# Mutating a minibinder against a Streptosporangium PASTA domain-containing protein

The target is a PASTA domain-containing protein from Streptosporangium.

Target sequence: MLLLATACTGGGPSLDEAAEVLAADARKLESLHPAVDKKVVDETGDGNDDFASCSNDDTALRVYQVTGNLKEGTQPIPAEQADLYGRPLRDKLKEIGYTIDRNSSWAQPGRSVSILRKQDPGITFIVLVQTSQPNVEIIGKTDCLPAPRRSERGSG

Starting minibinder sequence: MVLQIISGLLDAVSDEEDIQEVLRFLRKIMYVDDNDPETAKQVSKKEVRALIKFVKQAGKKYGIDPDDVEEAEAVLRRILNQ

All structures here are computed models, so every effect on binding is a prediction rather than a measurement.

## Round 1: M30Y

The predicted effect of M30Y is neutral. In the starting design, this loop methionine rests against target D143 and C144. Tyrosine instead meets target I115, T124, I126 and K141, with a hydrogen bond to T124.

The binder also shifts, and its first helix trades contacts with target N103, S104 and I115 for new ones with W106, Q108 and R111. The gains and losses may cancel, and the starting design is kept.

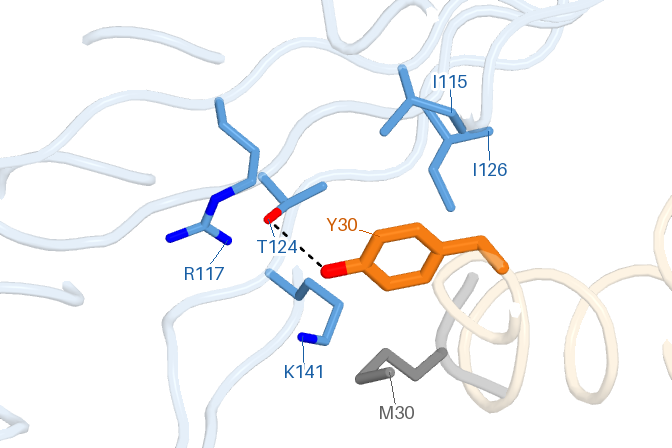
M30Y with the old binder overlaid on the new pose, showing the old side chain in gray, the new one in orange and target I115, R117, T124, I126 and K141 in blue. The close-ups each come from a single predicted structure, whose polar contacts are dashed; the text follows the consensus of the predictions, so the two can differ.

## Round 2: D11M

D11M, in the first helix, is favored by the calculation. Aspartate lies against target W106 and hydrogen-bonds to Q108; methionine gives up that bond but stays on the tryptophan. A flexible, nonpolar side chain probably suits the aromatic ring better than a charge does.

Elsewhere, the backbone of binder V13 gains a hydrogen bond to target R111, while binder L26 loses touch with target I126. This becomes the best design so far.

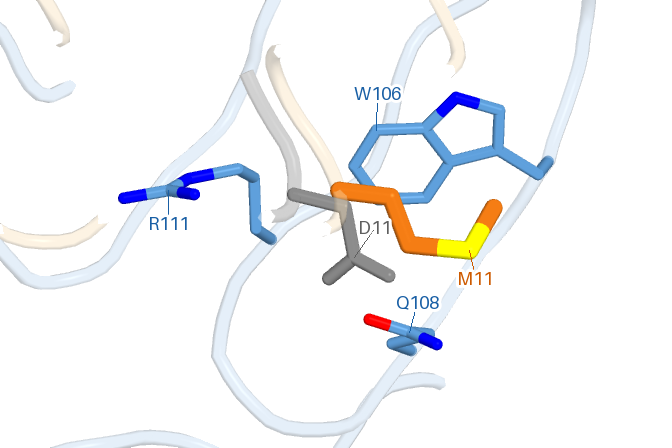
D11M beside target W106, Q108 and R111.

## Round 3: E47N

Adding E47N has a positive predicted effect. The glutamate, in the fourth helix, has no consistent target partner, and asparagine only grazes target A52 and S53.

The clearer changes are farther away: binder L26 regains target I126, and binder R27 hydrogen-bonds to target Q65. Removing the charge may help the binder settle, though the local contacts explain little. E47N is carried forward with D11M.

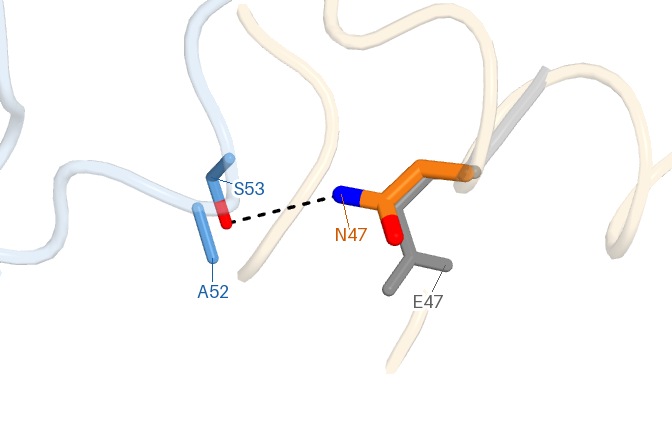
E47N near target A52 and S53.

## Round 4: N47P

N47P leaves the prediction essentially unchanged. Proline drops the faint contact with target A52 and S53, which suggests that this contact is not the source of asparagine's advantage. Since both uncharged residues do about equally well, being rid of glutamate may be what counts. The design keeps N47.

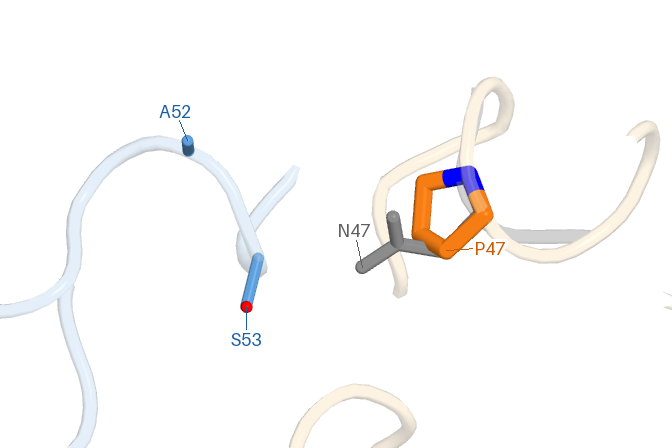
N47P with target A52 and S53.

## Round 5: V48P

The calculation strongly disfavors V48P. Valine has no regular contact with the target, yet with proline the binder can no longer be placed reliably.

Proline lacks the backbone hydrogen that helices use for bonding, so it may distort the fourth helix or its fit within the binder. Position 47, nearer the start of that helix, is plausibly more forgiving. V48 stays.

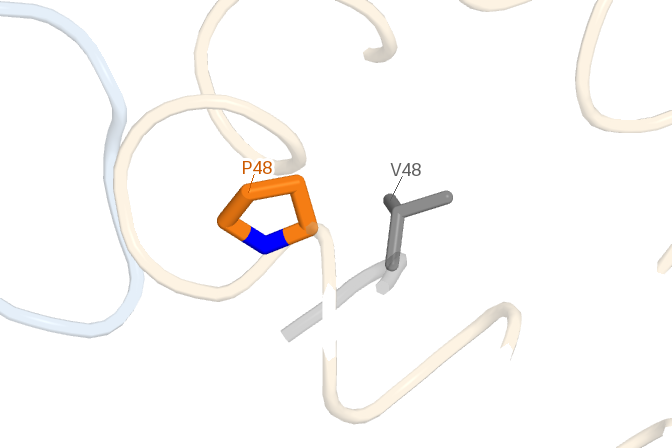
V48P overlaid on the earlier design's pose, with no target residue near enough to show.

## Round 6: Y31Q

For Y31Q, in the loop after the second helix, the predicted effect is strongly negative. Both side chains lie against target R117, but a broad aromatic ring can engage arginine's flat, charged end in a way glutamine cannot.

That difference may contribute, as may the lost contact between binder L26 and target I126. The tyrosine is retained.

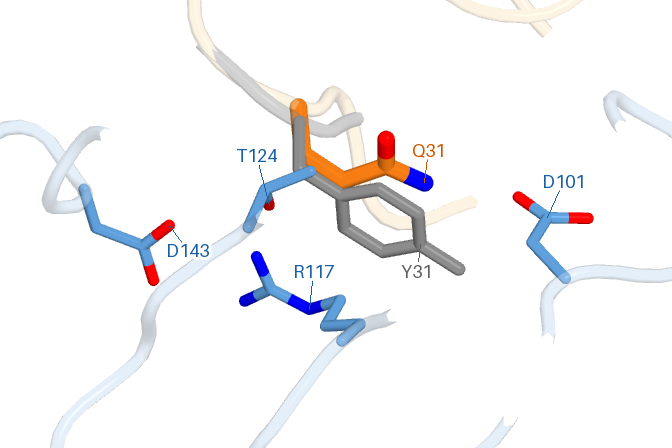
Y31Q among target D101, R117, T124 and D143.

## Round 7: I29Q

I29Q, in the same loop, is heavily disfavored by the calculation. Either residue hydrogen-bonds to target K141 through its backbone, but with glutamine the neighboring binder K28 loses its backbone bond to target S53.

Isoleucine's branched, nonpolar side chain may hold the loop in a shape that presents its backbone to the target. The mutation is set aside.

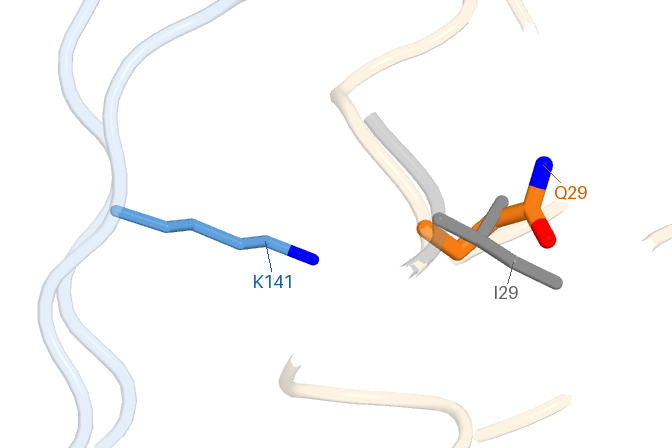
I29Q next to target K141.

## Round 8: S44L

S44L has a large negative predicted effect. Serine, in the loop before the fourth helix, nestles against target S53, pairs with it backbone to backbone, and hydrogen-bonds to the backbone of target A52.

With leucine, the model finds no dependable arrangement for the complex. Leucine has no hydroxyl to offer and is probably too bulky for such a close approach, so S44 remains.

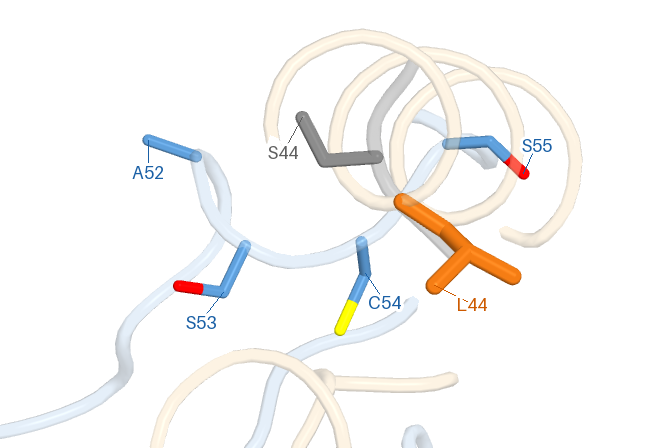
S44L overlaid on the earlier design's pose, with target A52, S53, C54 and S55.

## Round 9: Y31S

Y31S is disfavored by the calculation. Serine still touches target R117 and even adds a hydrogen bond to it, but the backbone link from binder K28 to target S53 disappears.

As with glutamine, a smaller polar side chain seems a poor substitute for the ring, although the new bond may soften the cost. Y31 is kept.

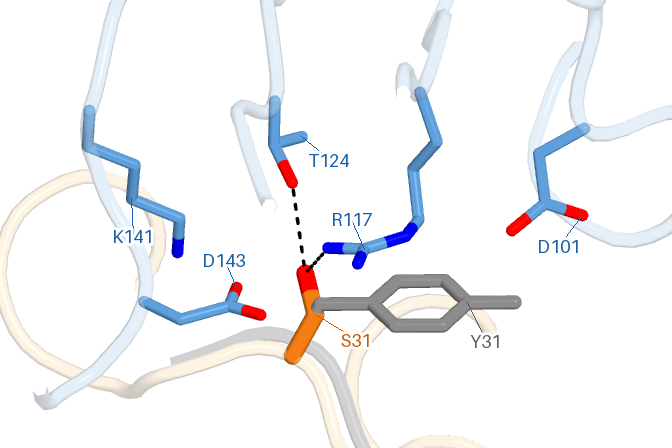
Y31S with target D101, R117, T124, K141 and D143.

## Round 10: Q4E

The calculation is indifferent to Q4E, near the start of the first helix. Glutamate sits against target N103 and makes a backbone hydrogen bond to target S104, just as glutamine does. The side chains have similar shapes, and neither contact appears sensitive to charge. The best design so far keeps Q4.

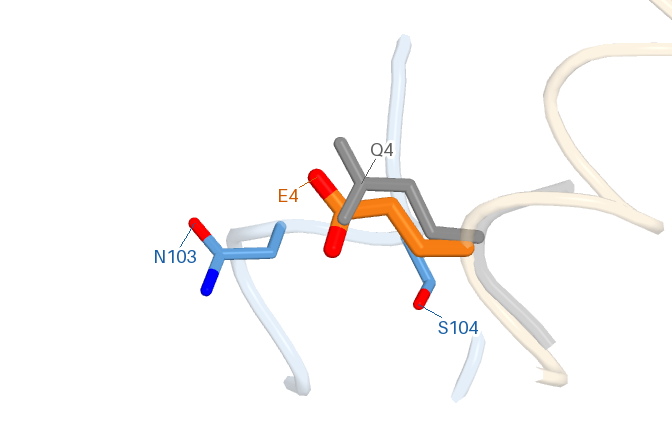
Q4E alongside target N103 and S104.

## Round 11: R27F

With R27F, in the second helix, the predicted effect is sharply negative. Arginine stretches across target V63, Q65 and I139 and hydrogen-bonds to Q65. Phenylalanine covers the same residues but cannot make that bond.

Binder K28 and S44 also lose their backbone bonds to target S53, and binder L23 parts from target E137. Arginine's polar tip may help align the wider interface, and it stays.

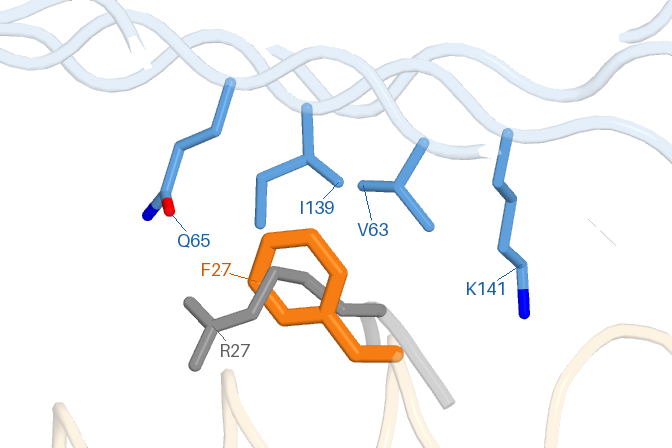
R27F facing target V63, Q65, I139 and K141.

## Round 12: S7M

S7M is strongly disfavored by the calculation. This first-helix serine hydrogen-bonds to the backbone of target S104, while its own backbone bonds to target W106. Methionine keeps touching S104 and reaches target V113 and I115, but forfeits those bonds.

Binder Q4 also loses its bond to target S104, and gains elsewhere, such as binder Y31 bonding to target D101, do not compensate. A small hydroxyl-bearing residue probably seats the helix better, and S7 is retained.

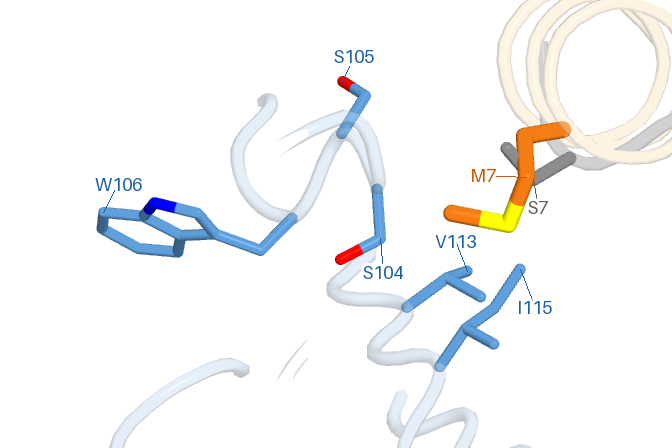
S7M amid target S104, S105, W106, V113 and I115.

## Round 13: L26F

The predicted effect of L26F is positive. From the second helix, leucine contacts target I126 and makes a backbone hydrogen bond to target K141. Phenylalanine preserves both while spreading over target T124, F125, I139 and K141, so the ring appears to cover this strand surface more fully.

Binder Q20 gains a hydrogen bond to target E137, although binder E16 brings a like charge near that residue, and binder L23 and R27 shed some packing. L26F joins D11M/E47N in the best design so far.

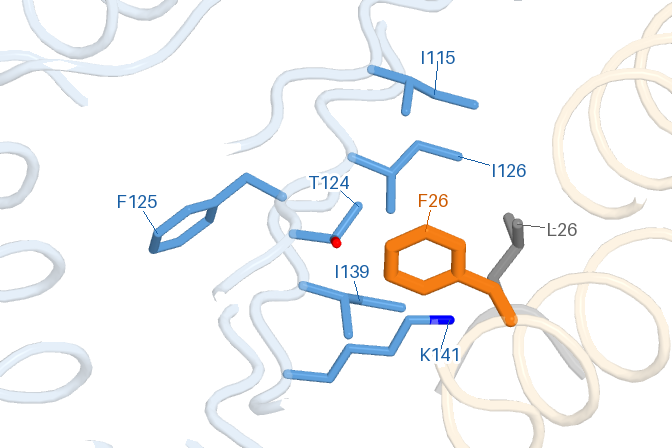
L26F with target I115, T124, F125, I126, I139 and K141.

## Round 14: I19D

The calculation heavily disfavors I19D, also in the second helix. Isoleucine leans on target R111, whereas the aspartate variant yields no trustworthy binding geometry.

An acid near arginine might look attractive, but arginine also has a hydrocarbon stem that suits nonpolar neighbors. Aspartate may be costly to shield from water here and may weaken the helix. I19 is kept.

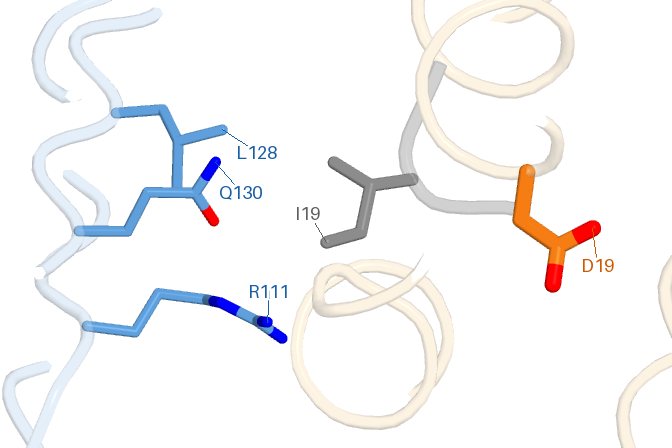
I19D overlaid on the earlier design's pose, with target R111, L128 and Q130.

## Round 15: I29W

I29W carries a negative predicted effect. The loop's backbone bond to target K141 survives, while binder L3 loses contact with target I115.

These contacts give no clear cause. Taken with the glutamine result, the outcome suggests that position 29 needs a compact shape as well as nonpolar character. Isoleucine stays.

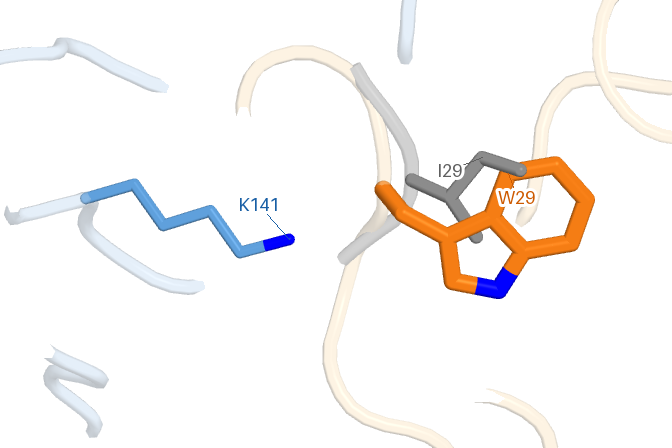
I29W beside target K141.

## Round 16: I19V

I19V is neither favored nor disfavored by the calculation. Where isoleucine rests on target R111, the shorter valine only brushes target R111, L128 and Q130. Since valine is tolerated and aspartate is not, nonpolar character seems to matter more than close contact. The mutation is not carried forward.

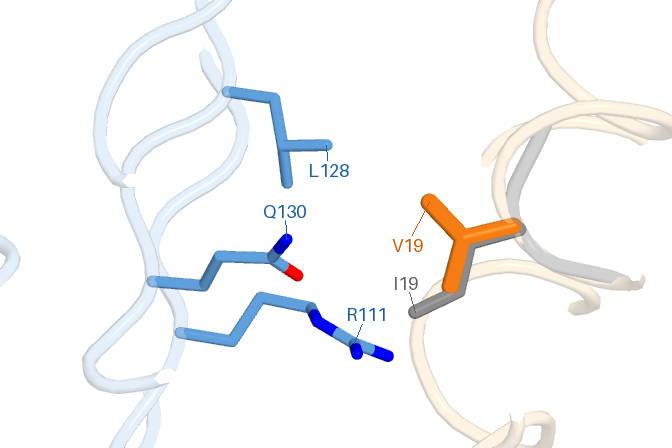
I19V near target R111, L128 and Q130.

## The best design: D11M/L26F/E47N

The best design overall combines D11M/L26F/E47N, and the calculation strongly favors it over the start, with a confidently modeled interface.

Final sequence: MVLQIISGLLMAVSDEEDIQEVLRFFRKIMYVDDNDPETAKQVSKKNVRALIKFVKQAGKKYGIDPDDVEEAEAVLRRILNQ

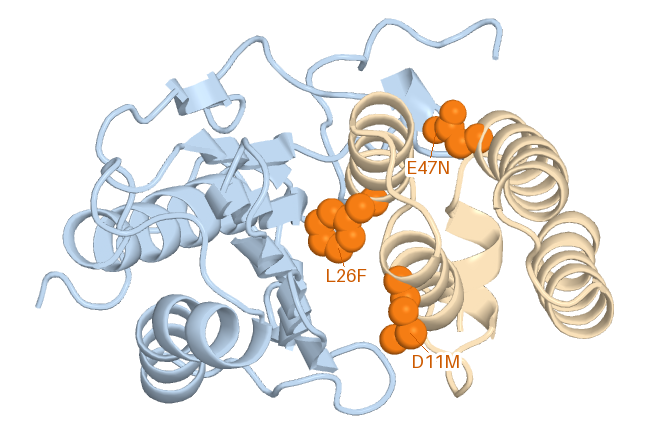
The whole final complex, with the target in pale blue, the binder in pale orange and the D11M/L26F/E47N side chains as orange spheres.

## What this target wants from a binder

The predictions favor nonpolar coverage of the target's strands: methionine at binder position 11 against target W106, and phenylalanine at 26 across the patch around target I126 and I139. They also prefer tyrosine at binder position 31 against target R117, and arginine at 27, which both packs and hydrogen-bonds to target Q65.

Where the binder approaches the target's backbone, the models favor small polar residues. Binder S7 bonds to target S104, and binder S44 to target A52 and S53. Compact nonpolar residues appear to play supporting roles, with isoleucine at binder position 29 and isoleucine or valine at 19. Position 47 does best with the uncharged residues tried, while positions 4 and 30 show some latitude.

The predictions argue against bulky nonpolar side chains at binder positions 7 and 44, an acid at 19, phenylalanine at 27, polar or oversized replacements at 29, loss of the ring at 31 and proline at 48. Added bulk is expected to help most where it covers more of the strands while leaving the hydrogen bonds to the target's backbone intact.